Reshaping a minibinder against S-adenosylmethionine decarboxylase proenzyme

The surface covered by the binder is mostly an open face of beta sheet, rich in aromatic side chains, with histidines and charged groups among them. It belongs to the S-adenosylmethionine decarboxylase proenzyme from Chloroflexota. Every structure and outcome discussed here is a computational prediction, with nothing measured.

The target sequence: MPNRSEMLMNLGEHYICDLSGCDPALLFDSKRAKALFTQAVRKSGLTIVDEGYYEFSPHGFTCFLLLAESHASLHAWPEYGYCAVDLFTCNLDFDSQPLLHTLKDLFGCRHASMRRIERQGLLKPEALKEMA

The starting binder, 93 residues long: GRRLSDRSIRRARRFVRAIEASQRETYERFIEQGLVPPDQADSAFAATTAVAFKIALKHAGDPELRRELARDYKQAEILVAERIAERRRRRRS

Co-folded model of the target and the binder:
Amino acid sequence: MPNRSEMLMNLGEHYICDLSGCDPALLFDSKRAKALFTQAVRKSGLTIVDEGYYEFSPHGFTCFLLLAESHASLHAWPEYGYCAVDLFTCNLDFDSQPLLHTLKDLFGCRHASMRRIERQGLLKPEALKEMA
Amino acid sequence: GRRLSDRSIRRARRFVRAIEASQRETYERFIEQGLVPPDQADSAFAATTAVAFKIALKHAGDPELRRELARDYKQAEILVAERIAERRRRRRS
């Protein structure tokens, strides 16, 4: 584990996934698509505490999963065959590749990409006091 | 001391805001490529914020935190409605 900044901490790994060329029929079925997203996250060893969603008319939806100390979300545009997925997890040993492959397969996507972002902007409590 | 659930919810609030900004950055690249209309991106991220605050409110134990989150949730719902209305106007141009 790298120790690059003692005053800034790595709170976890943030993954942004873009899924394109997905099967529109799967994305138009929002109940099934939400279940598939939840299944993929659970299979990756992440614990889901709660979930919420918002459905757009006439189609499309947003799903948010509260994880034990993190979160995941999916935004679906069925008319474009596109999903934007983001995941933040405090499990620094988490391997994101199986999740990416599962999502690509379940949604029938032609292309999937994932970008990892370290979250280094959150200060430890002691550092916050010193800044005040 | 603070209850564990309240601390987790406060982290989720900060992460929802950070996720919205980060998703917007990535999404701007796809908008430049013509894959997603900008008004739909704004609606989607506003909806995520509303859902995240609704969930955080459901798990908040502290009355003061609950009042703060309820205000944030109501504000987020207003933004969703505004973004949807803007999307309908932009669809005509």
């Amino acid at each position: 584990m790298p120790n690059r900044s003692e005053m800034l901490m790595n709170l976890g790994e943030h993954y942004i996934c873009d899924l394109s060329g997905c099967d529109p029929a799967l994305l138009f079925d929002s109940k099934r698509a939400k279940a598939l997203f939840t299944q993929a996250v659970r299979k990756s060893g992440l614990t889901i505490v709660d979930e919420g969603y918002y459905e757009f008319s006439p189609h499309g939806f947003t799903c948010f999963l509260l994880l034990a100390e993190s979160h995941a979300s999916l935004h679906a545009w069925p008319e474009y065959g596109y999903c934007a997925v983001d995941l933040f997890t405090c499990n620094l040993d988490f391997d994101s590749q199986p999740l990416l492959h599962t999502l690509k397969d379940l949604f029938g996507c032609r292309h999937a990409s994932m970008r990892r972002i370290e979250r280094q902007g959150l200060l430890k409590p002691e550092a916050l006091k010193e800044m005040a | 001391g603070r209850r564990l659930s309240d601390r987790s919810i406060r982290r989720a609030r900060r992460f929802v805001r950070a996720i919205e900004a980060s998703q917007r950055e990535t999404y701007e690249r796809f908008i430049e490529q013509g894959l997603v209309p900008p008004d739909q991106a704004d609606s989607a991220f506003a909806a995520t914020t509303a859902v995240a605050f609704k969930i955080a409110l459901k798990h908040a134990g502290d009355p003061e935190l609950r009042r703060e989150l309820a205000r944030d949730y109501k504000q987020a719902e207003i933004l969703v409605a505004e973004r949807i209305a803007e999307r309908r106007r932009r669809r005509r141009s």

The binder lays its first two helices across the sheet. The first runs from the target's F88 and H71 toward Y82, the following loop passes W77 and Y80, and the second returns over F56, Y54 and F64 to D50. Mutations always refer to the binder, and each trial builds on the running best, initially this design.

Once L35->F/V36->A is in the sequence, predicted affinity is lower. Both sit in the loop, where L35 grazes the target's Y80 and V36 rests against its W77. The variant cannot be placed reliably, so I can only suspect that alanine leaves the tryptophan poorly covered or that phenylalanine crowds the turn.

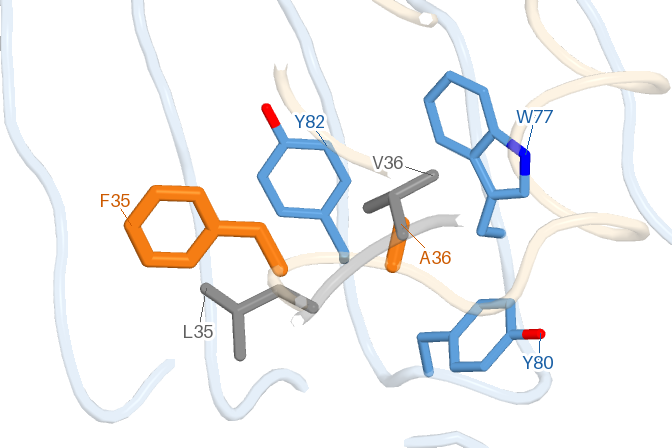
L35->F/V36->A laid onto the earlier pose near W77, Y80 and Y82, with old side chains gray, new ones orange and target residues blue. Here and below, any dashes link polar atoms that lie close in one sampled model; some don't hold up in repeat predictions, and the text doesn't count them.

Against the running best, F15->V/V51->L likely wins on binding. In the first helix, valine keeps the target's H71 and F88 but gives up its L11. In the second, leucine retains the target's G52, Y53 and F64 and adds Y54. The longer reach over this aromatic patch may be what helps, though the mutations are not tested apart. Both are kept.

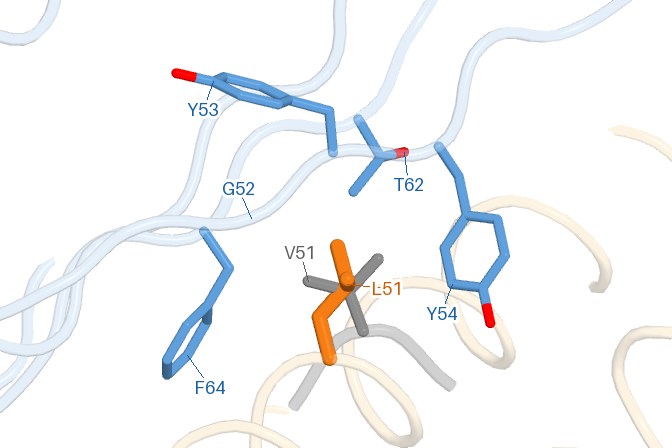
V51->L beside the target's G52, Y53, Y54 and F64.

With R7->F/E25->R/R29->K/L51->S, the modelled interaction is severely undermined, and no dependable pose emerges. The old R7 and E25 make no lasting contact, and lysine preserves the positive charge that R29 holds near the target's R115. My main suspect is serine, small and polar where leucine covered aromatic rings.

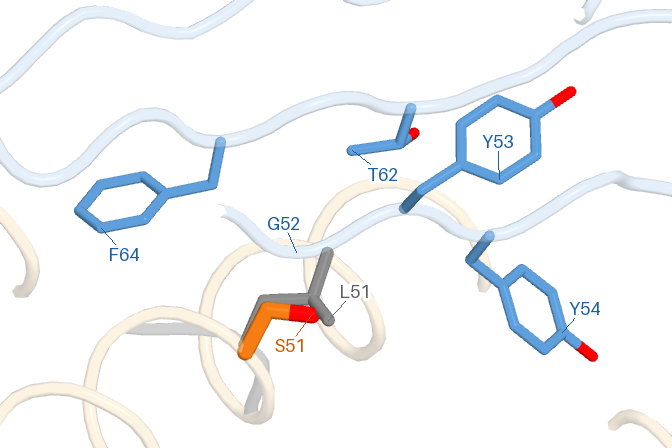
L51->S beside the target's G52, Y53, Y54 and F64.

R14->K/R29->T/Q40->W/L51->Q yields a binder predicted to grip less firmly, again without a trustworthy pose. Threonine removes the charge near the target's R115, but glutamine brings a polar amide to leucine's hydrophobic site, and tryptophan adds bulk against the target's W77. Either could outweigh any relief.

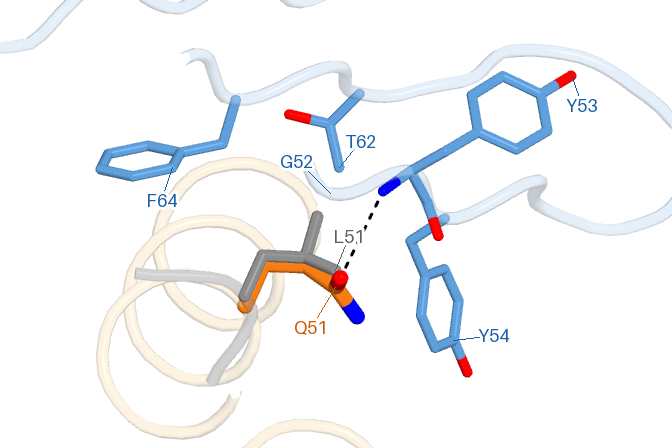
L51->Q beside the target's G52, Y53, Y54 and F64.

Should R10->Y/R11->K/L35->E/E77->D be made, recognition is expected to continue essentially unaltered. Tyrosine finds the target's P125 and L128, while lysine lets go of its L11 and aspartate drops a hydrogen bond to its Y54. Position 35 still bonds to the target's Y80 through the backbone, which needs no particular side chain. Gains and losses may cancel, and the running best stays.

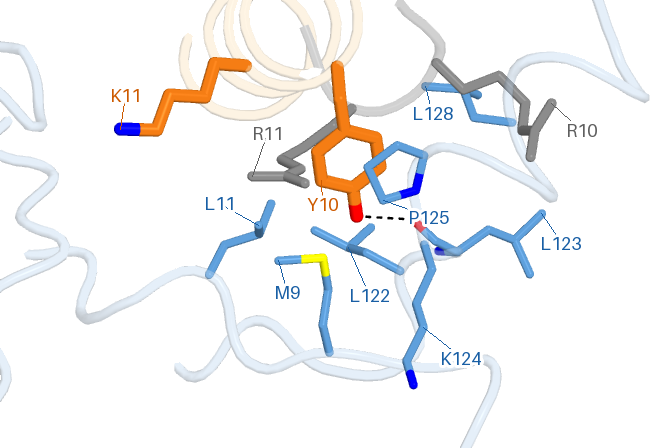
R10->Y/R11->K near the target's L11, P125 and L128, with the old binder laid onto the new pose.

Once A52->D is in the sequence, computed affinity falls sharply and the pose becomes uncertain. This mutation stands alone. Alanine's methyl group on the second helix lies against the target's F64, and a carboxylate there would probably be both cramped and stripped of water.

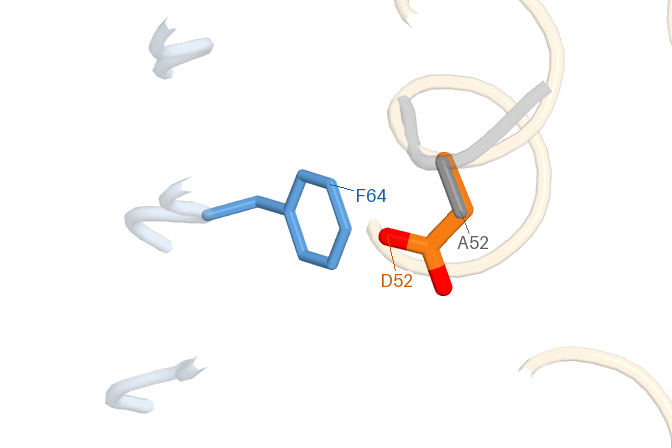
A52->D against the target's F64.

Against the running best, R29->H likely comes out ahead on binding. Arginine puts positive charge beside the target's R115, whereas the shorter, mostly neutral histidine only brushes it, so relief of repulsion is the natural reading. Elsewhere, the binder's S22 gains a hydrogen bond to the target's R119. Histidine is carried forward.

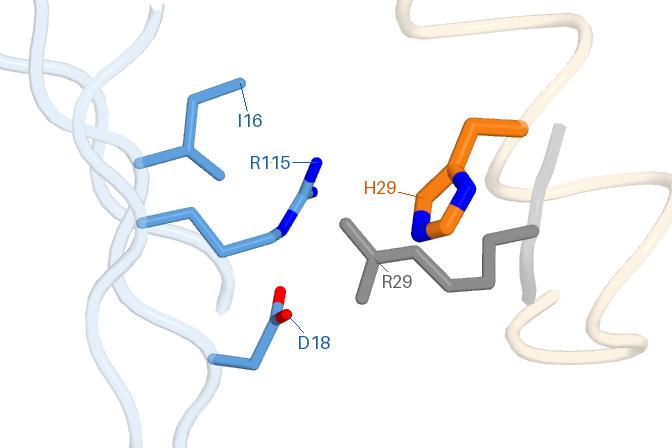
R29->H near the target's I16, D18 and R115.

With R11->L/V15->T/I55->F, the predicted interaction is weakened. Positions 11 and 15 leave the target's C90 and F88 for its C-terminal tail. Phenylalanine keeps isoleucine's partners and adds the target's G52, but the binder's A52 loses the target's F64. The ring may prop the second helix off the sheet.

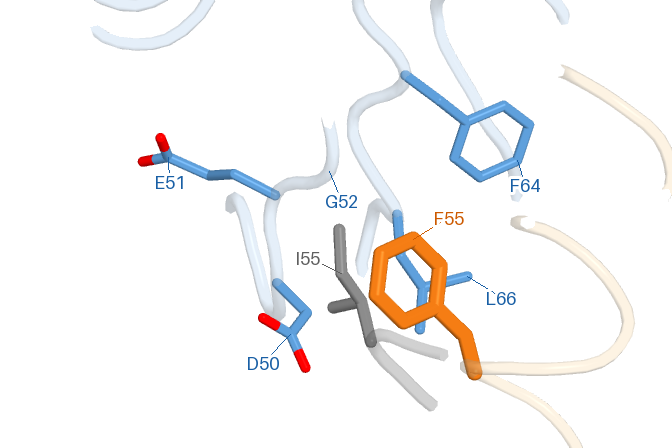
I55->F among the target's D50, E51, G52, F64 and L66.

T26->Q/L51->I/K58->V gives a binder expected to hold the target less firmly. Glutamine still meets the target's I16, and isoleucine touches the same residues as leucine. The clearest loss is at the far end of the second helix, where valine cannot replace lysine's salt bridge to the target's D50, a plausible cause.

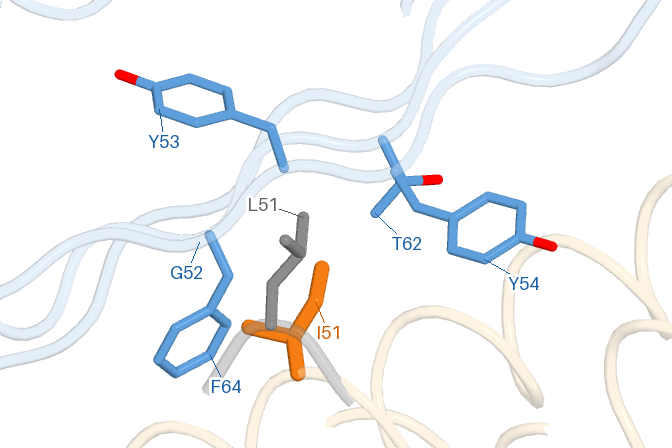
L51->I beside the target's G52, Y53, Y54 and F64.

Should L4->A/R11->N/A18->Q/A81->E be made, predicted recognition improves. Alanine surrenders the target's V49 and L66, asparagine moves from its C90 to E69, and glutamate skims its Y54. Position 18 trades a backbone hydrogen bond to the target's R119 for contact with F88. The binder's I19 also reaches the target's F64, so the first helix may be better seated. All four are kept.

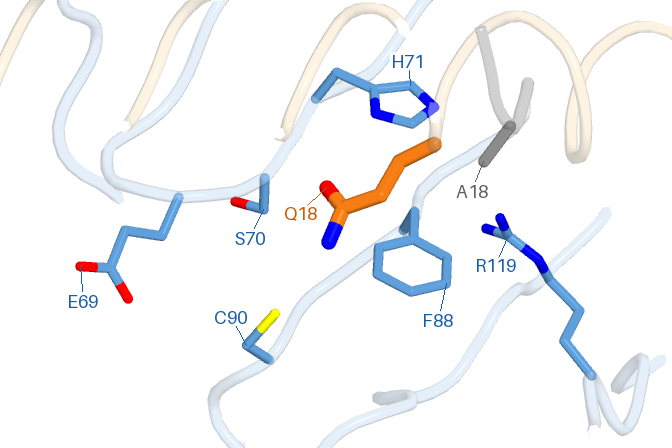
A18->Q near the target's H71, F88 and R119, with the old binder laid onto the new pose.

Once N11->S/A44->E/E81->K/I84->V is introduced, affinity is predicted to drop. Position 44, on the second helix, shifts from the target's W77 to F56, and a charged glutamate probably suits these rings less than alanine. On the third helix, valine loses most of isoleucine's contact with the target's Y54 and F56, which could matter as much.

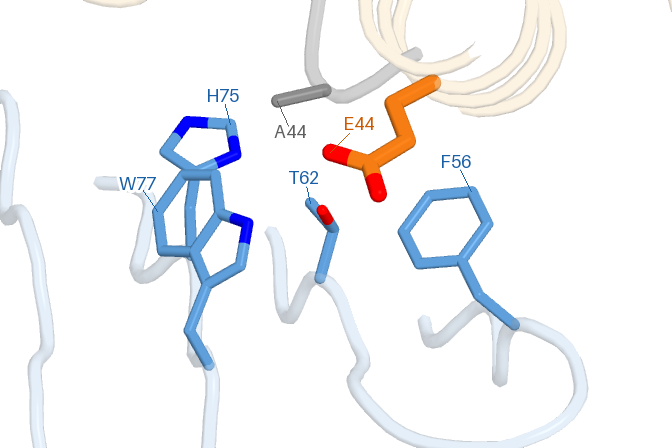
A44->E among the target's F56, H75 and W77.

Against the running best, I19->V/A47->L likely loses on binding by a wide margin. Valine still touches the target's F64 and H71, and leucine adds its T62 to Y54 and F56, although the binder's V80 loses that tyrosine. These contacts hardly explain so large a fall; a looser fit at 19 or crowding at 47 is possible.

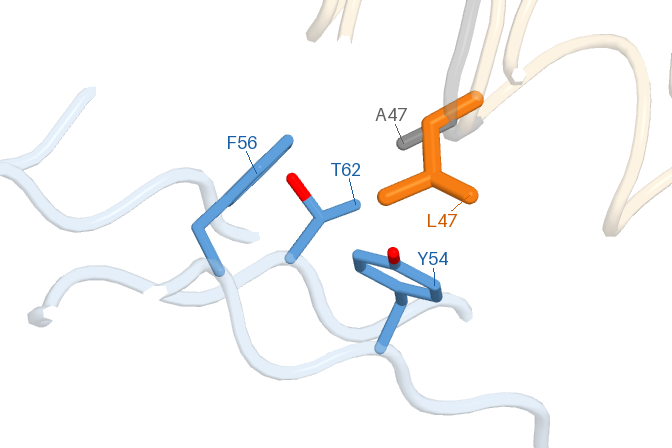
A47->L against the target's Y54, F56 and T62.

With E20->L/S22->D, the modelled interaction is reinforced. Position 20 stays clear of the target either way. Aspartate keeps serine's contact with the target's H14 and hydrogen bond to H71, then adds F88 and a salt bridge to R119. An acid suits this cluster of histidines and arginine, making it the likelier contributor. Both mutations stay.

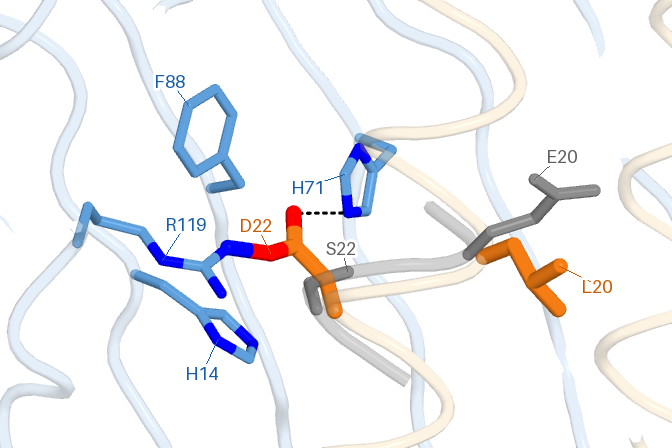
E20->L/S22->D with the target's H14, H71, F88 and R119.

R24->Q/Q40->K/A85->E yields a binder predicted to grip more firmly. Only position 40, at the start of the second helix, touches the target. It exchanges hydrogen bonds to the target's W77 and Y80 for a salt bridge to E79, while still lying along the tryptophan. Lysine's greasy stem and charged tip seem suited to that pairing, and all three are retained.

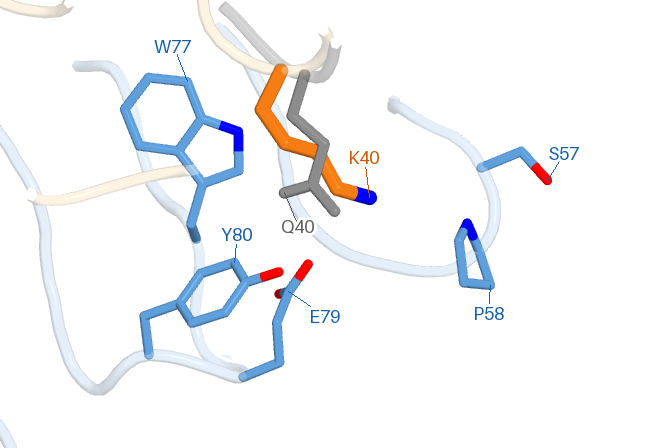
Q40->K beside the target's W77, E79 and Y80.

Should Q23->K/H29->F/I55->V be made, recognition is expected to deteriorate badly, even though lysine forms a salt bridge to the target's D86. Histidine 29 has by now settled into hydrogen bonds with the target's D18 and R115, which phenylalanine cannot make. Valine loses the target's E51, and the binder's D22 separates from the target's H71. The blame may be shared.

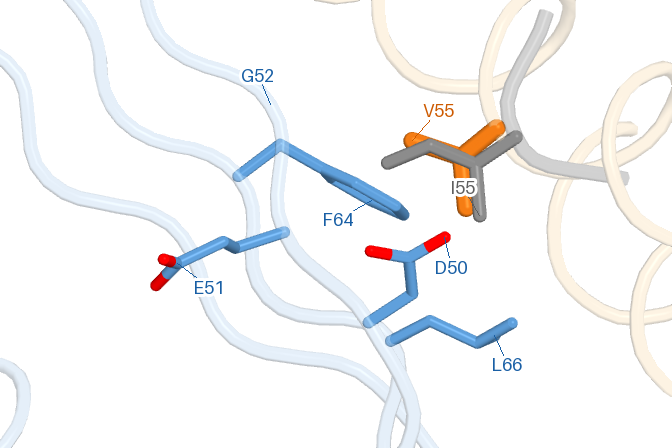
I55->V among the target's D50, E51, G52, F64 and L66.

Once E25->M is in the sequence, predicted affinity is about the same. Both side chains lie against the target's I117 from the first helix, and methionine also reaches its R119. A flexible stem may be enough here, and glutamate stays.

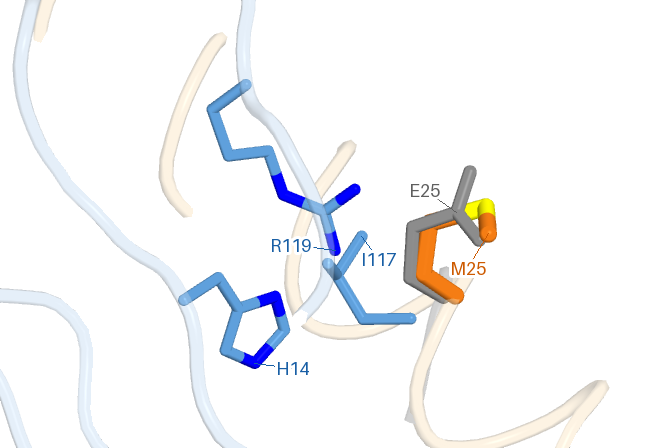
E25->M near the target's H14, I117 and R119.

The overall best is the design obtained with R24->Q/Q40->K/A85->E, which has a confidently modelled interface and is predicted to bind far better than the start.

Its sequence: GRRASDRSIRNARRVVRQILADQQETYEHFIEQGLVPPDKADSAFAATTALAFKIALKHAGDPELRRELARDYKQAEILVEERIEERRRRRRS

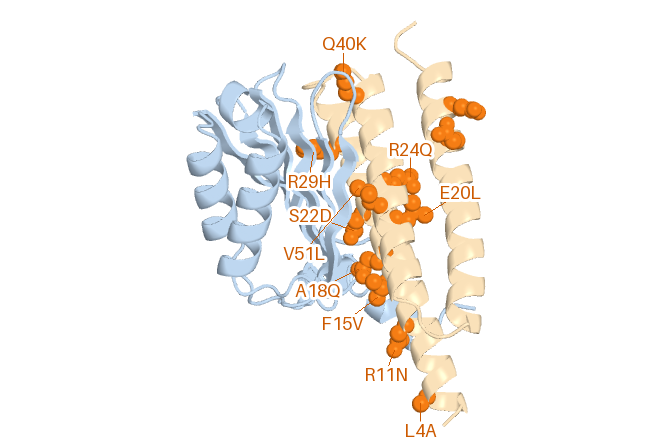
The final complex, target pale blue and binder pale orange, with side chains that differ from the start as orange spheres.

The predictions favor close-fitting hydrophobic side chains over the target's F64 and Y54: leucine at binder position 51, isoleucine at 19 and 55, and alanine at 47 and 52. Around the target's W77, they favor keeping valine at 36 and alanine at 44.

The polar groups call for matched partners: aspartate at binder position 22 for the target's H71 and R119, histidine at 29 for D18 and R115, and lysines at 40 and 58 for E79 and D50.

The clearest things to avoid are an acid at binder position 52 and arginine at 29, both tested alone. Polar residues at 51, more bulk at 47 or 55, and trimming at 19 or 55 also look unfavorable, though that evidence comes from combined mutations.